Our starting design is a 65-residue minibinder that sits with its sheet against a target helix and one edge strand paired with a target strand. The target is a 26S protease regulatory subunit from an unclassified candidate division NC10 organism.

Target sequence: MREEASIGPDLLQRQLEGFLAKLTKKYGDLKGKVEIALRSEVSFKEIGGLARAKQEIQGFVYALKSPELPRKWGTKPHKGILLYGPPGTGKTLLARALAHEAEAVFFHLRVSNVVAKWYADAGELIQEVFLLAKENGRSILFLDELEALTLPAEEARAVGRRIVNTVAENLDDLNAYDQIMAVAASNRVDAVDPLLIQPGRLYRFIEVPLPESDEKREIFRLHQARAEALAGRKLFDALDYDSLLARTVKMSGADLAEIVQRALEEKVRLEGSGEQPGLVTTEDLQRVIESYRRTQEIVEKIRYGQYL

Starting binder: MRKYKIKSRDEDGNPIDPEIARRAVEEVLRDMGDDDEDEDVEAIVIKVGNAFLVRYKYRIFLLFN

This is the structural model for those sequences.
């Protein structure tokens, strides 16, 4: 619906100008970034796999779009979701897709960035974004990397506790609003402060796991189709997915996307050097997968510093 | 090669240095990741104090200096 609801892009822009002026006047030289998307561009169709997570999220889409429905059944919708799972599995994509399907404004806070840049004032920024979401109708507030609120250093513990208390209070306040939902993401549930994962807060846990074989196939096909649509022509030969998947154990959706990208980049390099490369083959992808695995092994070795 | 078409102003409507506006847009694009390097960029940049509002497609980014 391109219907000119009272909150179009220009009105939102003016509101955010005022918001930004308020923050710069009140807090001075701040650092960081807040993203607001009037319309998310990521639908469920743009995400390969994750059928169970998508099904669970669809229930919240219905509740946001039809707030009278829970009331008809004598209940109040849950206002907080925690998406958890390994990096690169699509937690941010799912949050964006929730906003897309619900036709909600999407507020994206990378908590690690906010904490790093604002320190003791991080709770105040987060609270201001909660207030902004309350003024913007149907909204999804996405708290990415929520485990960053758990500050391990003893000197920072009081600061971290204050921020967590502020977030918890704002989550409680959302219970008074029909069309606002908080979504958080963490790589691990046990890394999130227990205060935030209590009933009435982020108490709906949705796993976003590494893909299984059928899901990996879907993810490959999604990225192939995207590349071919952009190019307006066929780019991939008939692929032996069983052979490819055998070498992708413990790879995330992000890993698979990178593999497809690198295979296409190799074709760009070959054509740029004067060759006439053919379609991407199973063998092309197998070579990229092997190279990608070696890169991951190198990164792991550097991280542990033991085998230089 | 990426081309930029940026409309920019400060909070009073006055022009700002186009290089400053371009850098704000580049910071936004860097964080988005998967951009096609050949995709042209159209954006709006509004400078508010030392911070920036960057509007790109249907997203608005608030960048603090």
């Amino acid at each position: 619906m391109r219907e000119e609801a009272s909150i179009g892009p220009d009105l939102l822009q003016r509101q955010l100008e005022g918001f930004l002026a308020k923050l710069t006047k009140k807090y001075g030289d701040l650092k960081g970034k807040v993203e607001i998307a009037l319309r998310s561009e990521v639908s469920f169709k743009e995400i390969g796999g994750l059928a169970r997570a998508k099904q669970e999220i669809q229930g919240f889409v219905y509740a946001l779009k039809s707030p009278e429905l829970p009331r008809k059944w004598g209940t109040k919708p849950h206002k907080g979701i925690l998406l958890y799972g390994p990096p690169g599995t699509g937690k941010t994509l799912l949050a964006r897709a929730l906003a897309h399907e619900a036709e909600a404004v999407f507020f994206h806070l990378r908590v690690s960035n906010v904490v790093a840049k604002w320190y003791a004032d991080a709770g105040e920024l987060i609270q201001e974004v909660f207030l902004l979401a309350k003024e913007n109708g149907r909204s999804i507030l996405f708290l990415d990397e929520l485990e960053a609120l758990t500050l391990p250093a003893e000197e920072a513990r009081a600061v971290g506790r204050r921020i967590v208390n502020t977030v918890a209070e704002n989550l409680d306040d959302l219970n008074a609003y029909d069309q606002i939902m908080a979504v958080a993401a963490s790589n691990r549930v046990d890394a999130v402060d227990p205060l935030l994962i209590q009933p009435g807060r982020l108490y709906r846990f949705i796993e976003v796991p590494l893909p299984e074989s059928d899901e990996k196939r879907e993810i490959f096909r999604l990225h192939q189709a995207r590349a071919e649509a952009l190019a307006g022509r066929k780019l991939f030969d008939a692929l032996d997915y069983d052979s490819l998947l055998a070498r992708t154990v413990k790879m995330s959706g992000a890993d698979l996307a990178e593999i497809v990208q690198r295979a296409l980049e190799e074709k760009v390099r070959l054509e740029g050097s004067g060759e006439q490369p053919g379609l991407v083959t199973t063998e092309d992808l197998q070579r990229v997968i092997e190279s990608y695995r070696r890169t991951q092994e190198i990164v792991e070795k550097i991280r542990y510093g033991q085998y230089l | 090669m990426r081309k930029y078409k940026i409309k920019s102003r400060d909070e009073d409507g006055n022009p700002i240095d186009p290089e400053i506006a371009r850098r704000a847009v580049e910071e936004v694009l860097r964080d988005m990741g998967d951009d096609d390097e050949d995709e042209d960029v159209e954006a709006i940049v509004i400078k508010v104090g030392n911070a920036f509002l960057v509007r790109y497609k249907y997203r608005i980014f608030l960048l603090f200096n």

The binder's fourth strand and the loop after it make backbone hydrogen bonds to target I36, V34 and G32, while its sheet covers target L16 and L20. All the structures and binding effects here come from computation, and none has been measured.

We begin with I46→K and R55→Y, which modeling suggests cost the binder affinity. In the starting design, our baseline, I46 on strand 2 packs against target Q13 and E17. R55 on strand 3 rests on target P9, forms a salt bridge with D10 and hydrogen-bonds to Q13. Tyrosine cannot supply that charge, but the variant has no reliable pose in which to check the effect.

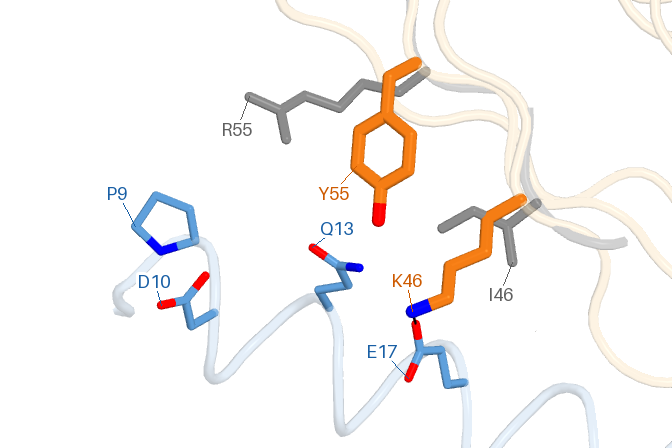
R55→Y and I46→K near target P9, D10, Q13 and E17, with old side chains gray, new ones orange and target residues blue. The close-ups each come from a single predicted structure, whose polar contacts are dashed; a bond that most other predictions lack is treated as absent in the text.

If we introduce E11→F and F61→W, binding is expected to improve. The loop residue E11 has no steady partner, whereas phenylalanine packs on target E17 and A21. On strand 4, tryptophan lies against target E35 as phenylalanine did. The added nonpolar contact and the larger ring could each help, and both carry forward into the new baseline.

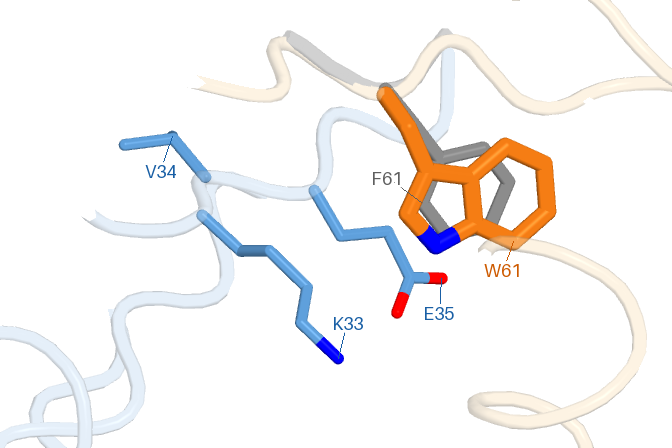
F61→W beside target K33, V34 and E35.

According to the prediction, the Y56→I, L62→I variant binds far worse than that baseline. Y56, on strand 3, makes no lasting target contact. L62, on strand 4, nestles among target L16, F19, L20, V34 and I36. With no trustworthy pose, we can only infer that this hydrophobic patch may be particular about shape, since isoleucine branches closer to the backbone.

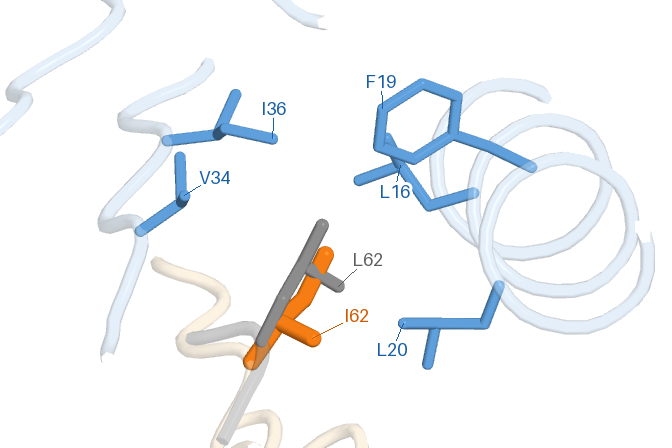
L62→I, laid onto the baseline pose, with target L16, F19, L20, V34 and I36.

Carrying E27→K, I46→L and R59→P, the binder is predicted to bind much more weakly. Its helix residue E27 normally pairs with target K33, I46 touches target E17, and R59 on strand 4 pairs with target E35. The variant cannot be placed with confidence. Plausibly, lysine repels K33, while proline gives up a salt bridge and distorts the pairing strand.

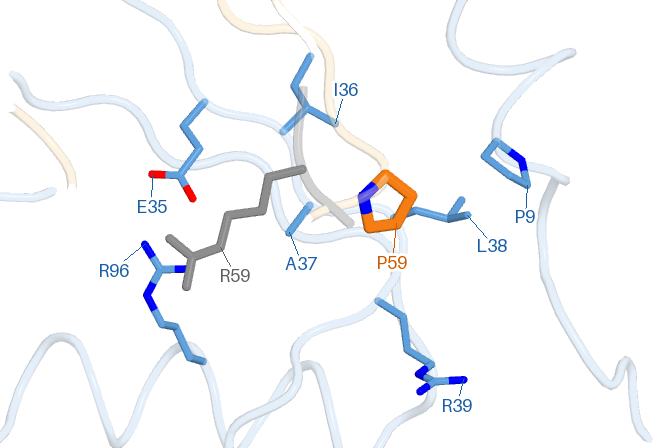
R59→P, overlaid on the baseline pose, near target E35, I36, A37 and R96.

The modeling suggests that E27→Q with F64→L greatly loosens binding. Glutamine removes the charge facing target K33. F64, in the terminal loop, packs against target L20, L23 and L30 through G32, a space leucine may underfill. The new pose is uncertain, so either loss could matter.

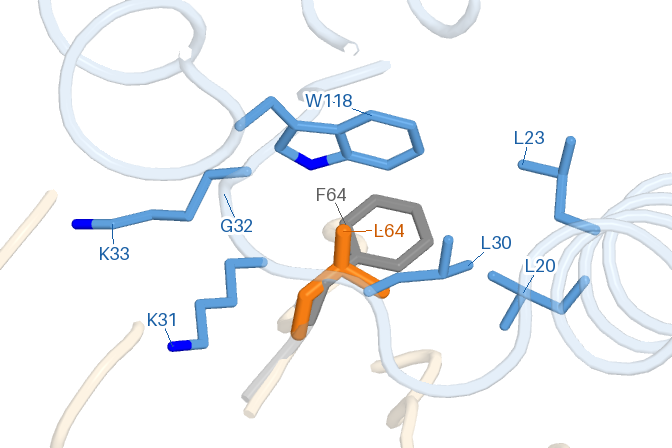
F64→L, placed on the baseline pose, among target L20, L23, L30, K31 and G32.

Upon L53→T and R55→K, both on strand 3, the modeled binder loses a great deal of affinity. L53 packs on target Q13, L16 and E17. Threonine trades E17 for L20 and adds a hydrogen bond to Q13. Lysine still touches target P9, but loses arginine's links to D10 and Q13. A positive charge alone, it seems, does not preserve those links.

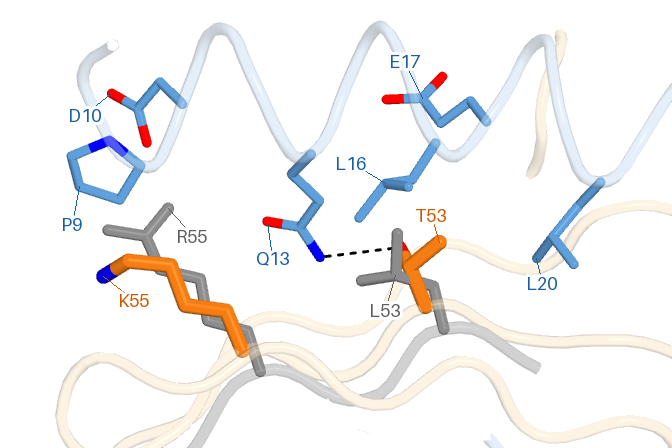
L53→T and R55→K facing target P9, D10, Q13, L16, E17 and L20.

With A51→W and R55→V introduced, binding is expected to weaken sharply. A51, on strand 3, only brushes target L20 and T24. Tryptophan may be too bulky there, and valine cannot reproduce R55's polar contacts, though no dependable pose emerges to confirm either idea.

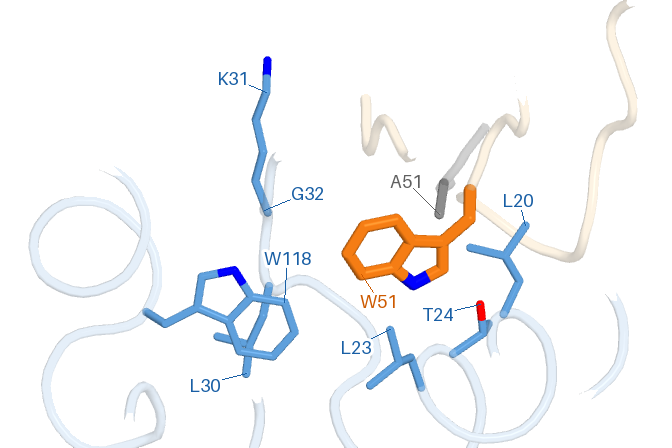
A51→W near target L20, L23, T24 and L30.

The prediction has the I46→S, R59→F, L62→K variant binding far worse than the baseline. Serine shrinks the side chain against target E17, phenylalanine cannot form a salt bridge with target E35, and lysine brings a charge to the hydrophobic patch around target F19. Burying that charge would probably be costly, but the binder's placement is unresolved.

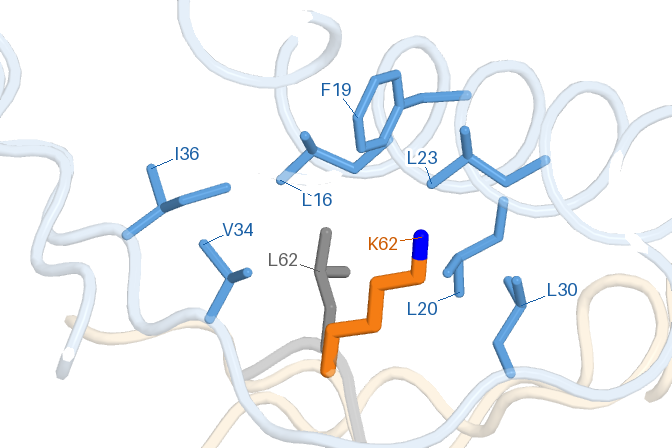
L62→K, superimposed on the baseline pose, among target L16, F19, L20, V34 and I36.

Carrying R30→E, I46→V and Y58→N, the binder is predicted to bind far better. Helix position 30 has no steady target contact before or after, and valine keeps isoleucine's packing on target E17. In the loop, Y58 packs on target E41 and makes a backbone hydrogen bond to L38, whereas asparagine merely grazes that region. Elsewhere, binder F64 gains target L125 and binder N50 loses a hydrogen bond to target D29. These contacts do not readily explain the gain. All three substitutions join the baseline.

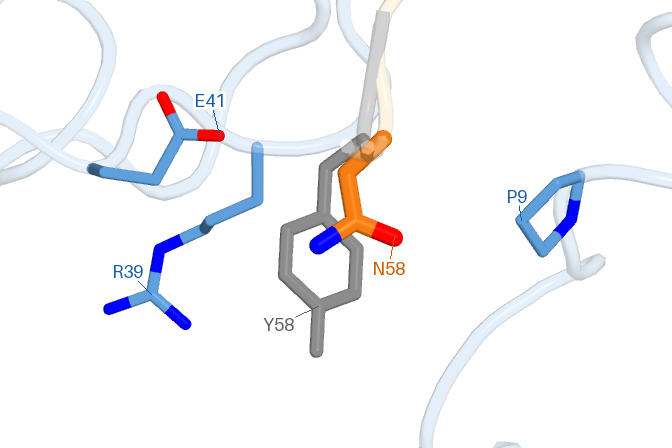
Y58→N near target P9, R39 and E41.

The modeled complex suggests that I44→E and V46→I, both on strand 2, loosen binding considerably. I44 scarcely reaches target Q13, and glutamate hydrogen-bonds to it. Position 46 still packs on target E17. Meanwhile, binder R59 loses its packing on target E35, and binder I60 loses target L12. Those losses may outweigh the new bond, or glutamate may sit poorly near an acidic stretch of target helix.

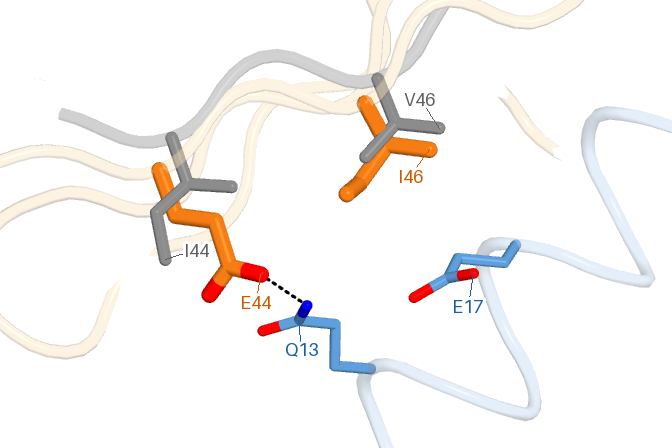
V46→I and I44→E beside target Q13 and E17.

Modeling suggests that, upon A51→I, R55→Y and L63→V, affinity falls steeply. Isoleucine adds bulk against target L20, tyrosine removes the charge facing target D10, and valine shortens the strand 4 side chain resting on target K33. The pose is unreliable, but the result echoes the earlier variants that enlarged A51 or replaced R55.

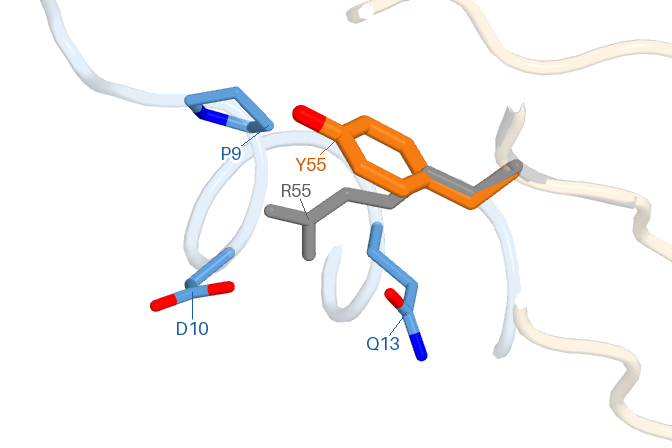
R55→Y, laid onto the baseline pose, with target P9, D10 and Q13.

If R9→H, W61→Y and F64→Y go in, we expect much weaker binding from the model. R9, on strand 1, forms a salt bridge with target E17, which the shorter, mostly neutral histidine is unlikely to keep. Tyrosine offers target E35 a smaller ring at 61, and at 64 brings a hydroxyl among the target's leucines. Without a clear pose, these remain possibilities.

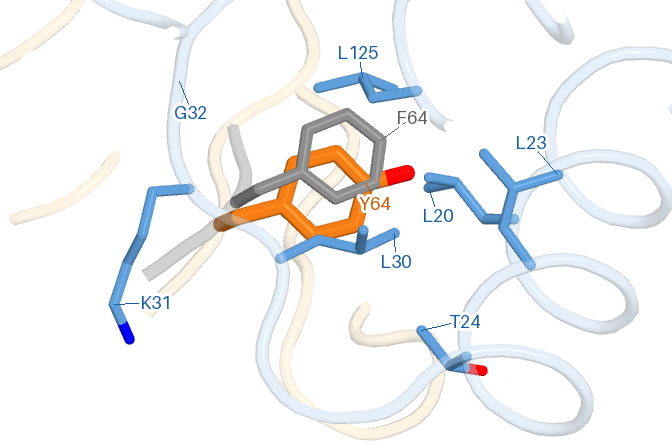
F64→Y, overlaid on the baseline pose, among target L20, L23, L30 and L125.

According to the prediction, the F11→V, W61→S, L63→Q variant binds far worse than the baseline. It strips the rings from target E17, A21 and E35, and puts a polar group against target K33. No convincing pose is found, though reduced nonpolar packing is a reasonable guess at the cause.

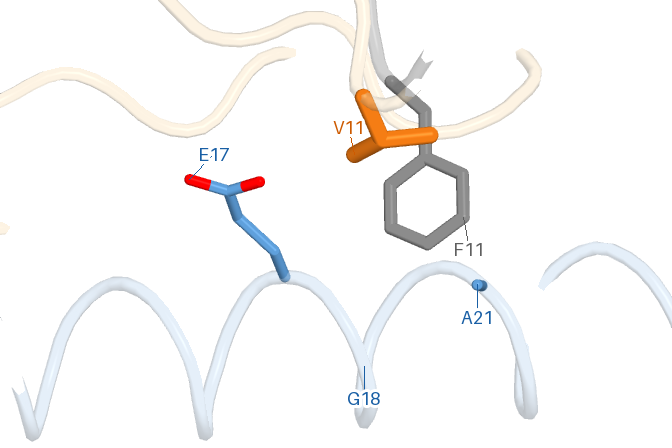
F11→V, placed on the baseline pose, near target E17, G18 and A21.

Carrying L53→I and R55→L, the binder has much lower predicted affinity. Isoleucine keeps target L16 and E17 but exchanges Q13 for L20. Leucine at 55 holds none of arginine's contacts, and binder I60 also loses target Q13. The grip on this end of the target helix appears to slip.

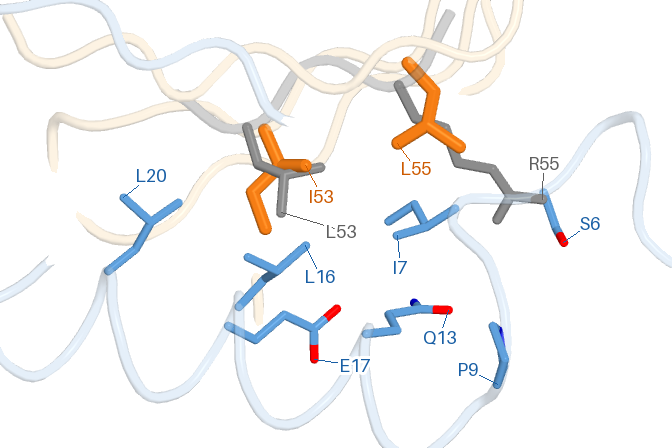
L53→I and R55→L facing target P9, Q13, L16, E17 and L20.

The modeling suggests that I60→A, F64→L and N65→D markedly loosen binding. I60, on strand 4, packs on target L12, Q13 and L16, while the terminal N65 only skims target D29, L30 and K31. The variant's position is in doubt, but the smaller side chains at 60 and 64 probably leave gaps, and aspartate may repel D29.

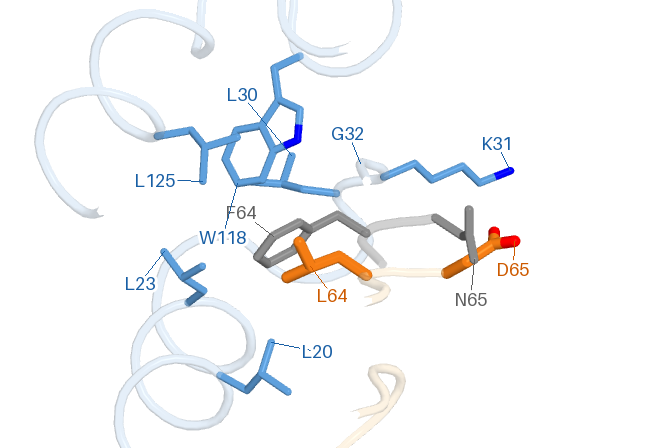
F64→L and N65→D near target L20, L23, L30, K31 and L125.

The best design overall therefore combines E11→F, R30→E, I46→V, Y58→N and F61→W. It has a confidently modeled interface and is predicted to bind far better than the start.

Final binder: MRKYKIKSRDFDGNPIDPEIARRAVEEVLEDMGDDDEDEDVEAIVVKVGNAFLVRYKNRIWLLFN

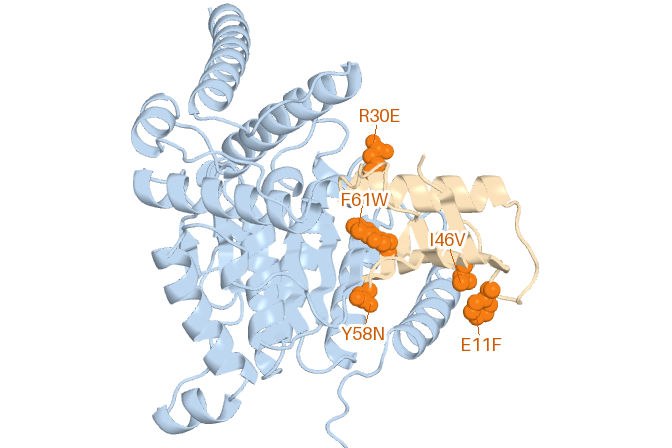
The final complex, with the target pale blue, the binder pale orange and side chains that differ from the start as orange spheres.

So what does this target want? Substitutions always came in groups, so the preferences at single positions are inferences. The predictions favor an intact edge strand, with binder I60, L62 and F64 hydrogen-bonding through their backbones and filling the hydrophobic surface from target L12 to L30. They favor leucine at 53, a small residue at 51, and the designs with valine at 46 and aromatic rings at 11 and 61.

Around that core, they favor matched charges: binder R55 with target D10, R9 with E17, R59 with E35, and binder E27 and D31 with target K33. They disfavor replacing R55, even with lysine, adding bulk at 51, putting proline in the pairing strand, and shrinking, reshaping or adding polarity to the hydrophobic side chains at the center.